# Substitutions in a minibinder against a SIMPL domain-containing protein

The target is a SIMPL domain-containing protein from Bacillus weihaiensis, and the sequence used here may be just one domain of it. The site consists mainly of a β-strand and a nearby helix, so it offers both backbone groups for hydrogen bonding and side chains to pack against.

Target sequence: MVYFSHPNLLRNQPQPGHHKLEVEGVGSISVKPDIAIITLGVITESENVQNAQTQNTMKMNKVLQALDEVGVNQEQIQTLTFTIQPIYQYVDGEQIFKGYKVQHILEITVTDLSQTGEIYQAAISVGANIVDNIRYDLSDKMKEKSYQQALILALNQATLKAQTITHSLGVSLLPIPIKITENSSPHTAKSSPIHYSSMETAPPIQERDIKIEATLDVLYYYGQ

Starting design, a 63-residue minibinder: MRRRRRRRWRVVAENEFPGFTFIIEKNLDTNRQRFVIEFPDGGEKVADDLEEAIDLLIELIEQ

Here is the predicted structure of the unmutated complex.
Amino acid sequence: MVYFSHPNLLRNQPQPGHHKLEVEGVGSISVKPDIAIITLGVITESENVQNAQTQNTMKMNKVLQALDEVGVNQEQIQTLTFTIQPIYQYVDGEQIFKGYKVQHILEITVTDLSQTGEIYQAAISVGANIVDNIRYDLSDKMKEKSYQQALILALNQATLKAQTITHSLGVSLLPIPIKITENSSPHTAKSSPIHYSSMETAPPIQERDIKIEATLDVLYYYGQ
Amino acid sequence: MRRRRRRRWRVVAENEFPGFTFIIEKNLDTNRQRFVIEFPDGGEKVADDLEEAIDLLIELIEQ
Repeated sequence: MVYFSHPNLLRNQPQPGHHKLEVEGVGSISVKPDIAIITLGVITESENVQNAQTQNTMKMNKVLQALDEVGVNQEQIQTLTFTIQPIYQYVDGEQIFKGYKVQHILEITVTDLSQTGEIYQAAISVGANIVDNIRYDLSDKMKEKSYQQALILALNQATLKAQTITHSLGVSLLPIPIKITENSSPHTAKSSPIHYSSMETAPPIQERDIKIEATLDVLYYYGQ
Repeated sequence: MRRRRRRRWRVVAENEFPGFTFIIEKNLDTNRQRFVIEFPDGGEKVADDLEEAIDLLIELIEQ
């Protein structure tokens, strides 16, 4: 028996790239918020819609002035909702019109987190009578920056997986991927919801961290 | 023919009224808001000023 038949040198050697390996890489970072979002506003009611609106505008102007006095720029303030709704009273199953409710809700983006309480208090002391929770978030710039870091981690994980698998098979990984599919976006935040209204103490500061996650599918060739 | 919104505008809030819809949009480039009243026949009124938009809303509600 000839040993030449054991090593099949005449056998069709697969080119690098005939064998494919697809792995998923997930990168995740936790980032401290760099902004706060305050949601608050004014409700007014009157039998006359024009009166309800005039009262609403007057109170909202006081809120906007108070925000200006504590250093909140107009670019930080947006209208989240504005609604006008009829009010009904039900008497013996009959619907009786009682007037209008005007609601104007602001969204205030706070970039100096140390000012969040002062800004909130300024608004409610002069006329804001709709009080919502303060939400901590990432600015668009921070979301994009953090997502770039998550992408790096995702690719590193995919690379490590591919290297581990090919090493275990005793084959060589071609290190340049032939295809990368991005299955995520910078708009995704992966924080666990916490019901703050049911807690007796303020949550620890690390519970405010926002998770940014990137997911890649990465295709490699490998060969002998 | 419906008036086409520019692709750089994002809807922030949409409130239905009898006979029209009130829409708040944000410009993705400038972060400025505009206010749109949209009718079932595809007609629109657009205001860059909330006060103007509110005046139109009240006028429509009182009809």

Every structure here is computed, and every binding outcome is inferred from those predictions rather than measured.

In the starting design, the binder's three strands meet the target strand running from Gln78 to Gln85. The binder's helix lies against target Phe82 and Ile84 on that strand, Val49 and Gln53 on the helix, and Tyr100. Each variant is made from the running best, initially the starting design, and compared with it.

## Asn15Gln

Q: What is the expected binding outcome of Asn15Gln relative to the running best?

A: Binding is likely improved. Asn15, on the binder's first strand, hydrogen-bonds to the backbone of target Phe82. Gln15 bonds to the backbone of target Ile84 instead and also rests against Thr83. Glutamine carries the same amide on a chain one carbon longer, and that reach probably lets it combine a hydrogen bond with packing. This variant becomes the running best.

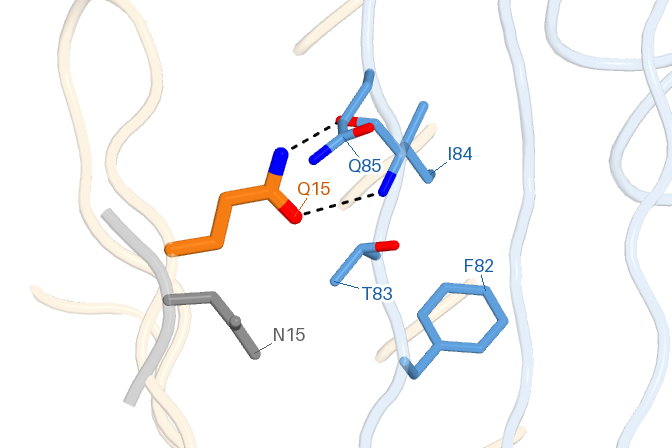
Asn15Gln, with the old side chain in grey, the new one in orange, and target Phe82, Thr83, Ile84 and Gln85 in blue. Throughout, dashed lines are the polar contacts of just the one model drawn; the text follows the consensus of the predictions, so the two can differ.

## Ile24Tyr and Gln33Leu

Q: Should I expect Ile24Tyr with Gln33Leu to boost binding?

A: No, expect a steep decline. Ile24, on the binder's second strand, touches target Thr81. Gln33, on the third, lies against target Gln78 and Thr79 and hydrogen-bonds to the Thr79 backbone. The variant cannot be placed reliably, so its contacts are unknown. Leucine's side chain cannot form that bond, and tyrosine may be too bulky, but their effects cannot be separated. Neither is kept.

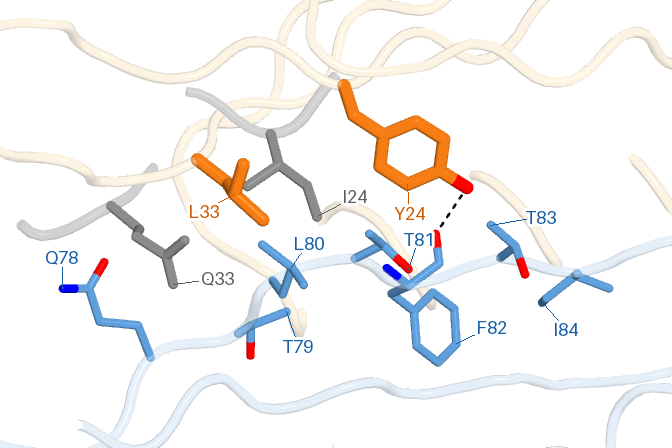
Ile24Tyr and Gln33Leu beside the target strand from Gln78 to Ile84.

## Ile58Thr

Q: Could you tell me whether the Ile58Thr variant is predicted to lose or gain affinity relative to the running best?

A: It is predicted to lose a great deal of affinity. Ile58, on the binder's helix, nestles against target Val49 and Gln53, and with threonine no dependable bound arrangement emerges. Both residues branch at the β-carbon, but threonine is smaller and polar, which suggests that this spot needs isoleucine's hydrophobic surface. Ile58 stays.

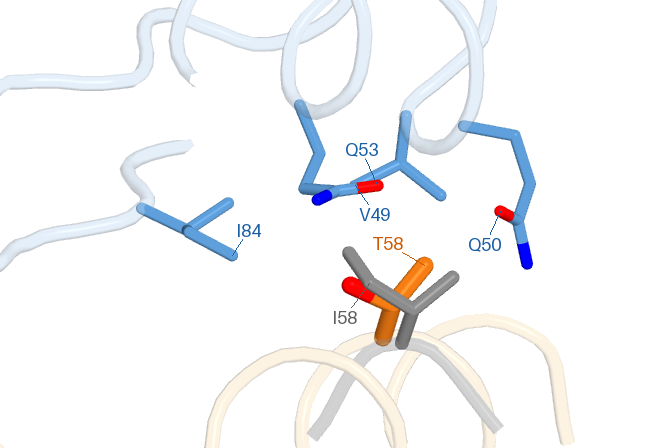
Ile58Thr with target Val49, Gln50, Gln53 and Ile84.

## Phe17Trp and Asn31Ile

Q: True or false: compared with the running best, Phe17Trp with Asn31Ile changes predicted binding very little.

A: False; predicted binding deteriorates. On the binder's first strand, Trp17 touches target Ile84 just as Phe17 does. On the third, Ile31 retains the hydrogen bond to target Gln78, which comes from the binder's backbone, and adds a contact with target Glu75. These contacts do not explain the decline. A larger ring or a nonpolar group beside a charge could each carry a cost. Both substitutions are dropped.

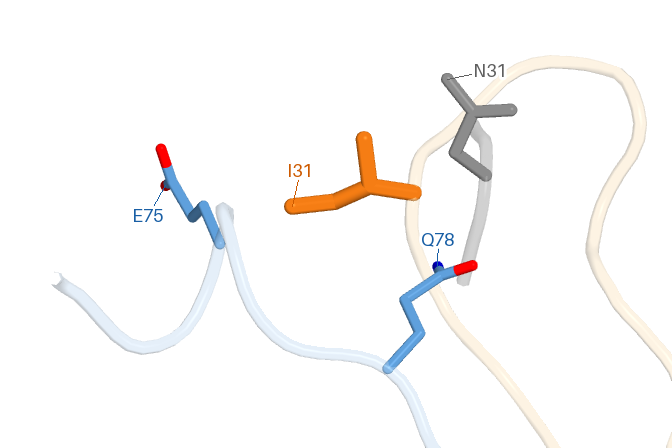
Asn31Ile with target Glu75 and Gln78.

## Ile54Phe

Q: Is complex formation with the target predicted to be favoured or disfavoured by Ile54Phe?

A: It is predicted to be strongly disfavoured. Ile54, on the binder's helix, contacts both Gln53 on the target helix and Phe82 on the target strand. The Phe54 variant has no trustworthy position on the target. A large, rigid ring probably does not fit where these surfaces meet. The running best is unchanged.

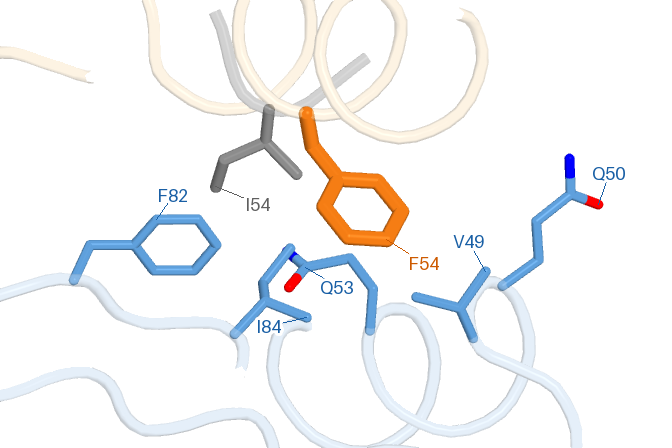
Ile54Phe with target Val49, Gln50, Gln53, Phe82 and Ile84.

## Phe17Met and Ile58Tyr

Q: What binding outcome is expected from Phe17Met with Ile58Tyr, relative to the running best?

A: Binding is likely to be severely impaired. In the running best, binder Phe17 covers target Ile84, while binder Ile58 meets target Val49 and Gln53. The variant's placement is too uncertain to assign contacts. Methionine trades a flat ring for a flexible chain, and tyrosine may crowd the target helix. Ile58Thr already shows that position 58 is sensitive, but either substitution could contribute here. Neither carries forward.

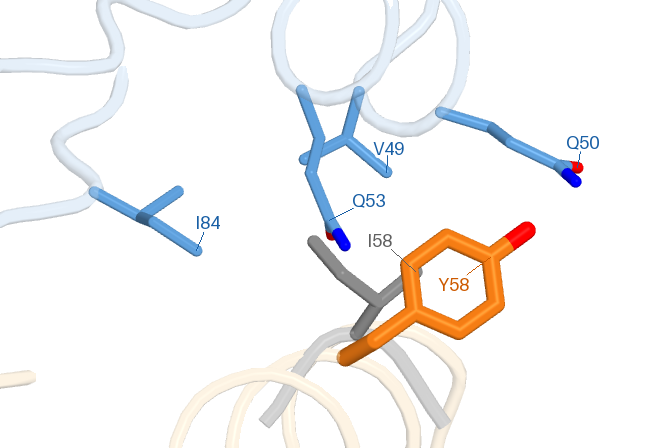
Ile58Tyr with target Val49, Gln50, Gln53 and Ile84.

## Leu50Glu

Q: Should I expect Leu50Glu to boost binding?

A: No, expect essentially no change. Leu50, on the binder's helix, leans on target Thr79, whereas Glu50 hydrogen-bonds to it. Threonine has both a methyl and a hydroxyl group, so it can suit nonpolar and polar partners, and the trade appears roughly even. The running best keeps Leu50.

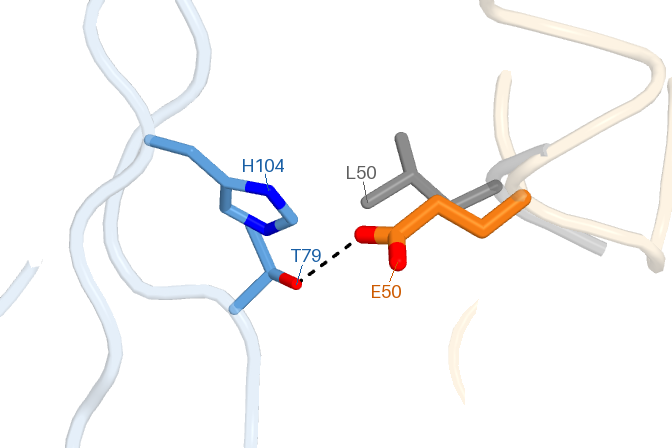
Leu50Glu with target Thr79 and His104.

## Val12Ile

Q: Could you tell me whether Val12Ile lowers or raises predicted affinity relative to the running best?

A: Neither a gain nor a loss is predicted. Val12, on the binder's first strand, only grazes target Leu80. Isoleucine's extra carbon makes fuller hydrophobic contact with that residue, but the contact seems to contribute little. Val12 remains.

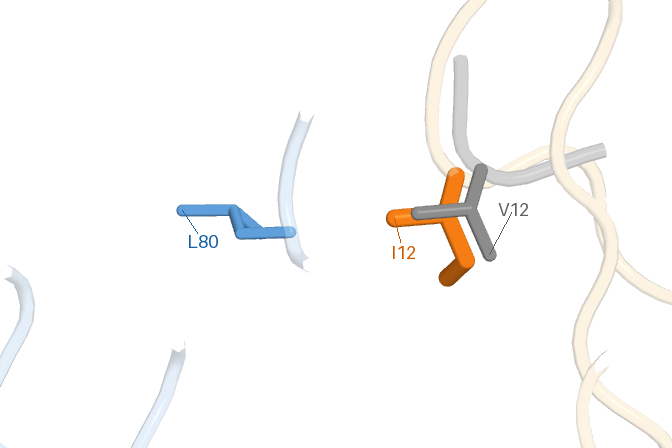
Val12Ile with target Leu80.

## Gln33Val and Ile58Ser

Q: True or false: compared with the running best, Gln33Val with Ile58Ser has very little effect on predicted binding.

A: False; predicted binding deteriorates sharply. No reliable complex emerges, so only the original contacts offer clues. Valine's side chain cannot replace the hydrogen bond from binder Gln33 to the target Thr79 backbone. Small, polar serine offers little of the surface that binder Ile58 presents to target Val49 and Gln53. The result fits the earlier variants at both positions without isolating either, and both substitutions are discarded.

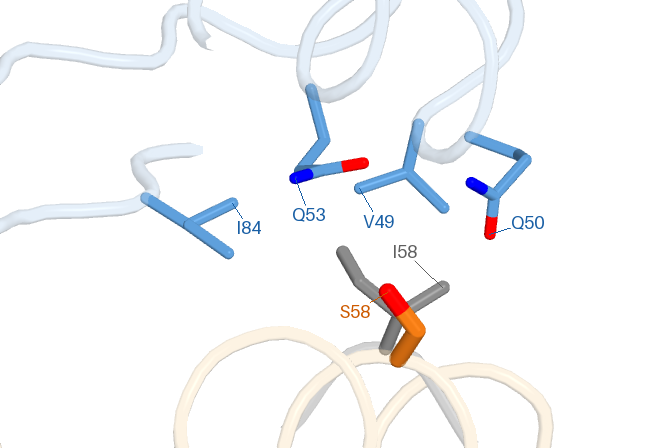
Ile58Ser, with the variant overlaid on the earlier design's pose, beside target Val49, Gln50, Gln53 and Ile84.

## Arg32His

Q: Is modelled complex formation favoured or disfavoured by Arg32His?

A: Neither; modelled formation is about the same. Position 32 is on the binder's third strand, and neither arginine nor histidine makes lasting contact with the target. Side chains alternate between the faces of a strand, so this one probably points away from the surface that binder Gln33 meets. Arg32 is retained.

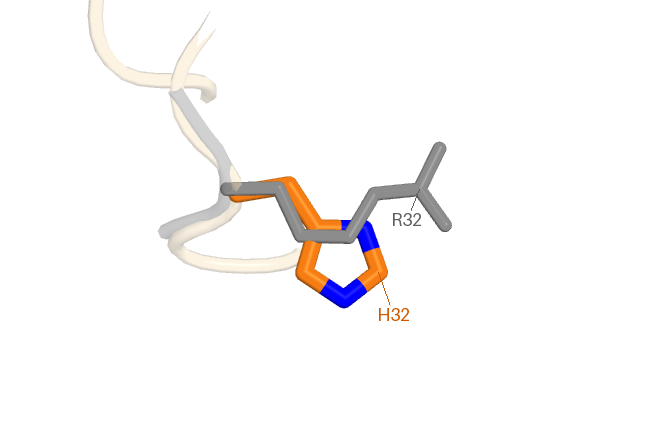
Arg32His, with no target residue near enough to be drawn.

## Gln15Asn and Glu62Leu

Q: Relative to the running best, what is the expected binding outcome of Gln15Asn with Glu62Leu?

A: Binding is likely impaired. Binder position 15 gives up its contact with target Thr83 and its bond to the Ile84 backbone, returning to the Phe82 backbone. Near the end of the binder's helix, Leu62 touches target Val49, as Glu62 does, and also reaches Gln50. Since Asn15Gln helps on its own, reversing it plausibly explains the decline, while leucine's separate effect is unknown. Gln15 and Glu62 stay.

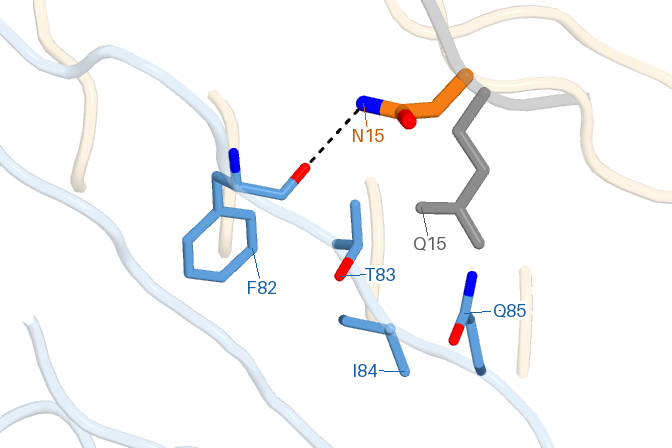
Gln15Asn with target Phe82, Thr83, Ile84 and Gln85.

## Ile54Val

Q: Should I expect Ile54Val to boost binding?

A: Yes, a boost is predicted. Valine is one carbon smaller, yet it preserves the binder helix's contacts with target Gln53 and Phe82. Binder Leu50, a turn away, now reaches Phe82 too. Less bulk may let the helix settle more snugly, a reading that also fits the large predicted loss with Ile54Phe. Val54 joins Gln15 in the running best.

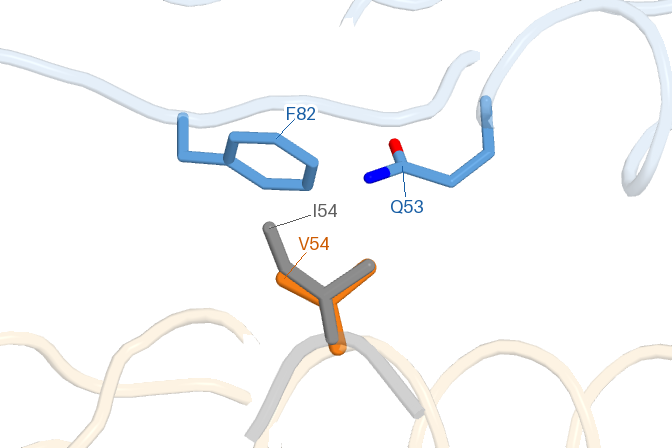
Ile54Val with target Gln53 and Phe82.

## Ala13His and Glu51Gln

Q: Could you tell me whether the variant with Ala13His and Glu51Gln is expected to lose or gain affinity relative to the running best?

A: It is expected to gain affinity. Ala13, on the binder's first strand, contacts target Thr81. His13 keeps that contact, lies against target Phe82 and hydrogen-bonds to its backbone, as suits a flat ring with polar nitrogens. On the binder's helix, Glu51 has no persistent contact, while Gln51 brushes target Gln53 and Thr57. Binder Ile24 also gains contact with target Thr79.

The contacts suggest a larger role for histidine, but removing a charge at position 51 could matter, and neither substitution is tested alone. Both enter the running best.

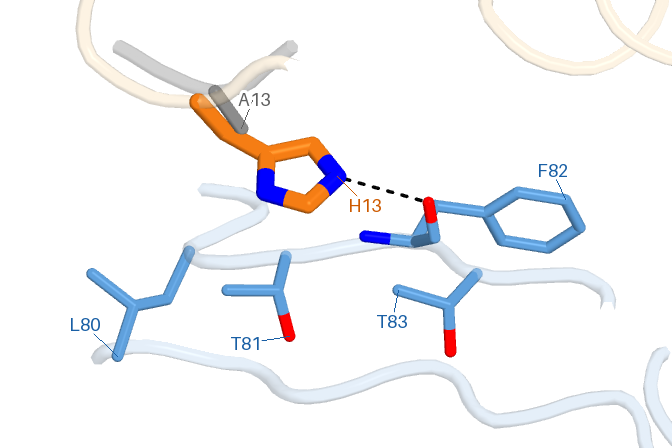
Ala13His with target Leu80, Thr81, Phe82 and Thr83.

## Val12Ile beside His13

Q: True or false: with His13 now in the running best, Val12Ile changes predicted binding very little.

A: True, predicted binding is about the same. Binder Val12 skims target Leu80, and Ile12 makes only glancing contact with target Thr79 and Leu80. Binder Ile24 meanwhile loses its contact with Thr79. As before, extra hydrophobic bulk here brings no clear benefit, and Val12 stays.

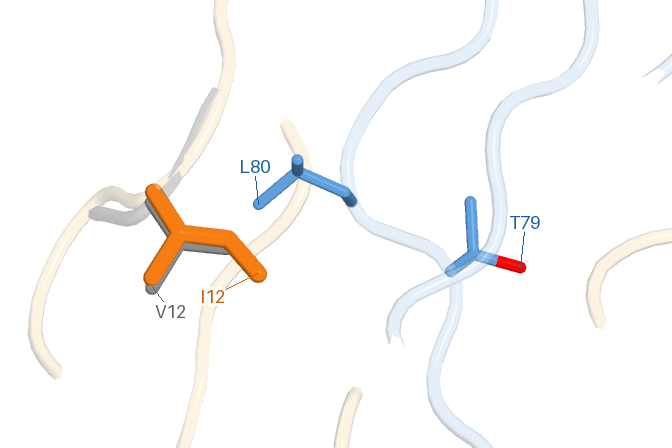
Val12Ile with target Thr79 and Leu80.

## Leu56Ile

Q: Is Leu56Ile expected to favour or disfavour complex formation?

A: Neither; formation is predicted to be largely unaffected. At this position on the binder's helix, neither side chain engages the target consistently. The two are also alike in size and hydrophobicity, so the interface probably feels little difference. Leu56 is kept.

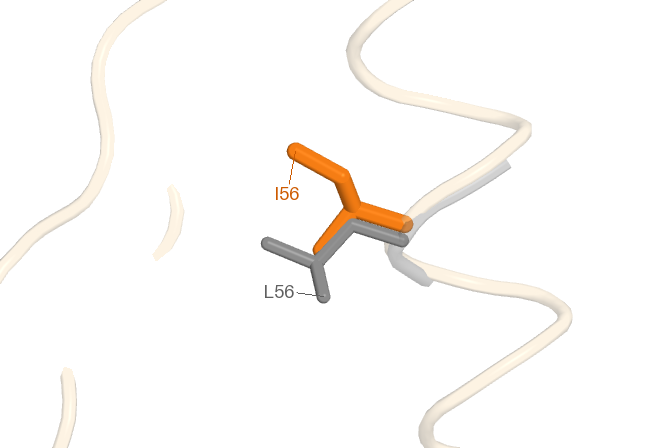
Leu56Ile, with no target residue close enough to appear.

## The overall best

The overall best design carries Ala13His, Asn15Gln, Glu51Gln and Ile54Val. It is predicted to bind far better than the starting design, and its interface is modelled with confidence.

Final sequence: MRRRRRRRWRVVHEQEFPGFTFIIEKNLDTNRQRFVIEFPDGGEKVADDLQEAVDLLIELIEQ

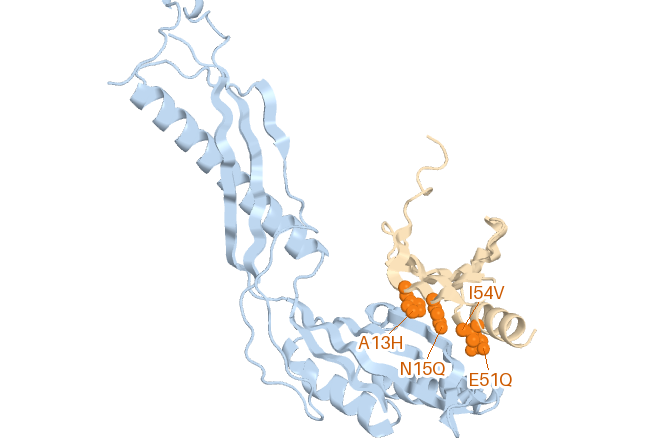
The whole final complex, with the target in pale blue, the binder in pale orange and the side chains that differ from the start as orange spheres.

## What this target wants from a binder

Along the target strand, the predictions favour side chains that both pack and hydrogen-bond to the backbone. Binder Gln15 bonds to target Ile84, His13 to target Phe82, and Gln33 to target Thr79. Only Gln15 is supported by a single substitution, and His13 is favoured in company with Gln51.

On the binder's helix, they favour closely fitting aliphatic residues: valine at 54 against target Gln53 and Phe82, and isoleucine at 58 against target Val49 and Gln53. Binder Phe17, Phe22, Leu50, Leu57 and Ile61 complete the hydrophobic cover over target Phe82 and Ile84, although positions 22, 57 and 61 are never varied.

The predictions argue against a bulky ring at 54, a small polar residue at 58 and a shorter amide at 15. With less certainty, because the substitutions come in pairs, they disfavour tyrosine at 24 or 58, nonpolar residues at 31 or 33, and replacing Phe17. The substitutions tried at 12, 32, 50 and 56 make little predicted difference, even when they add a contact.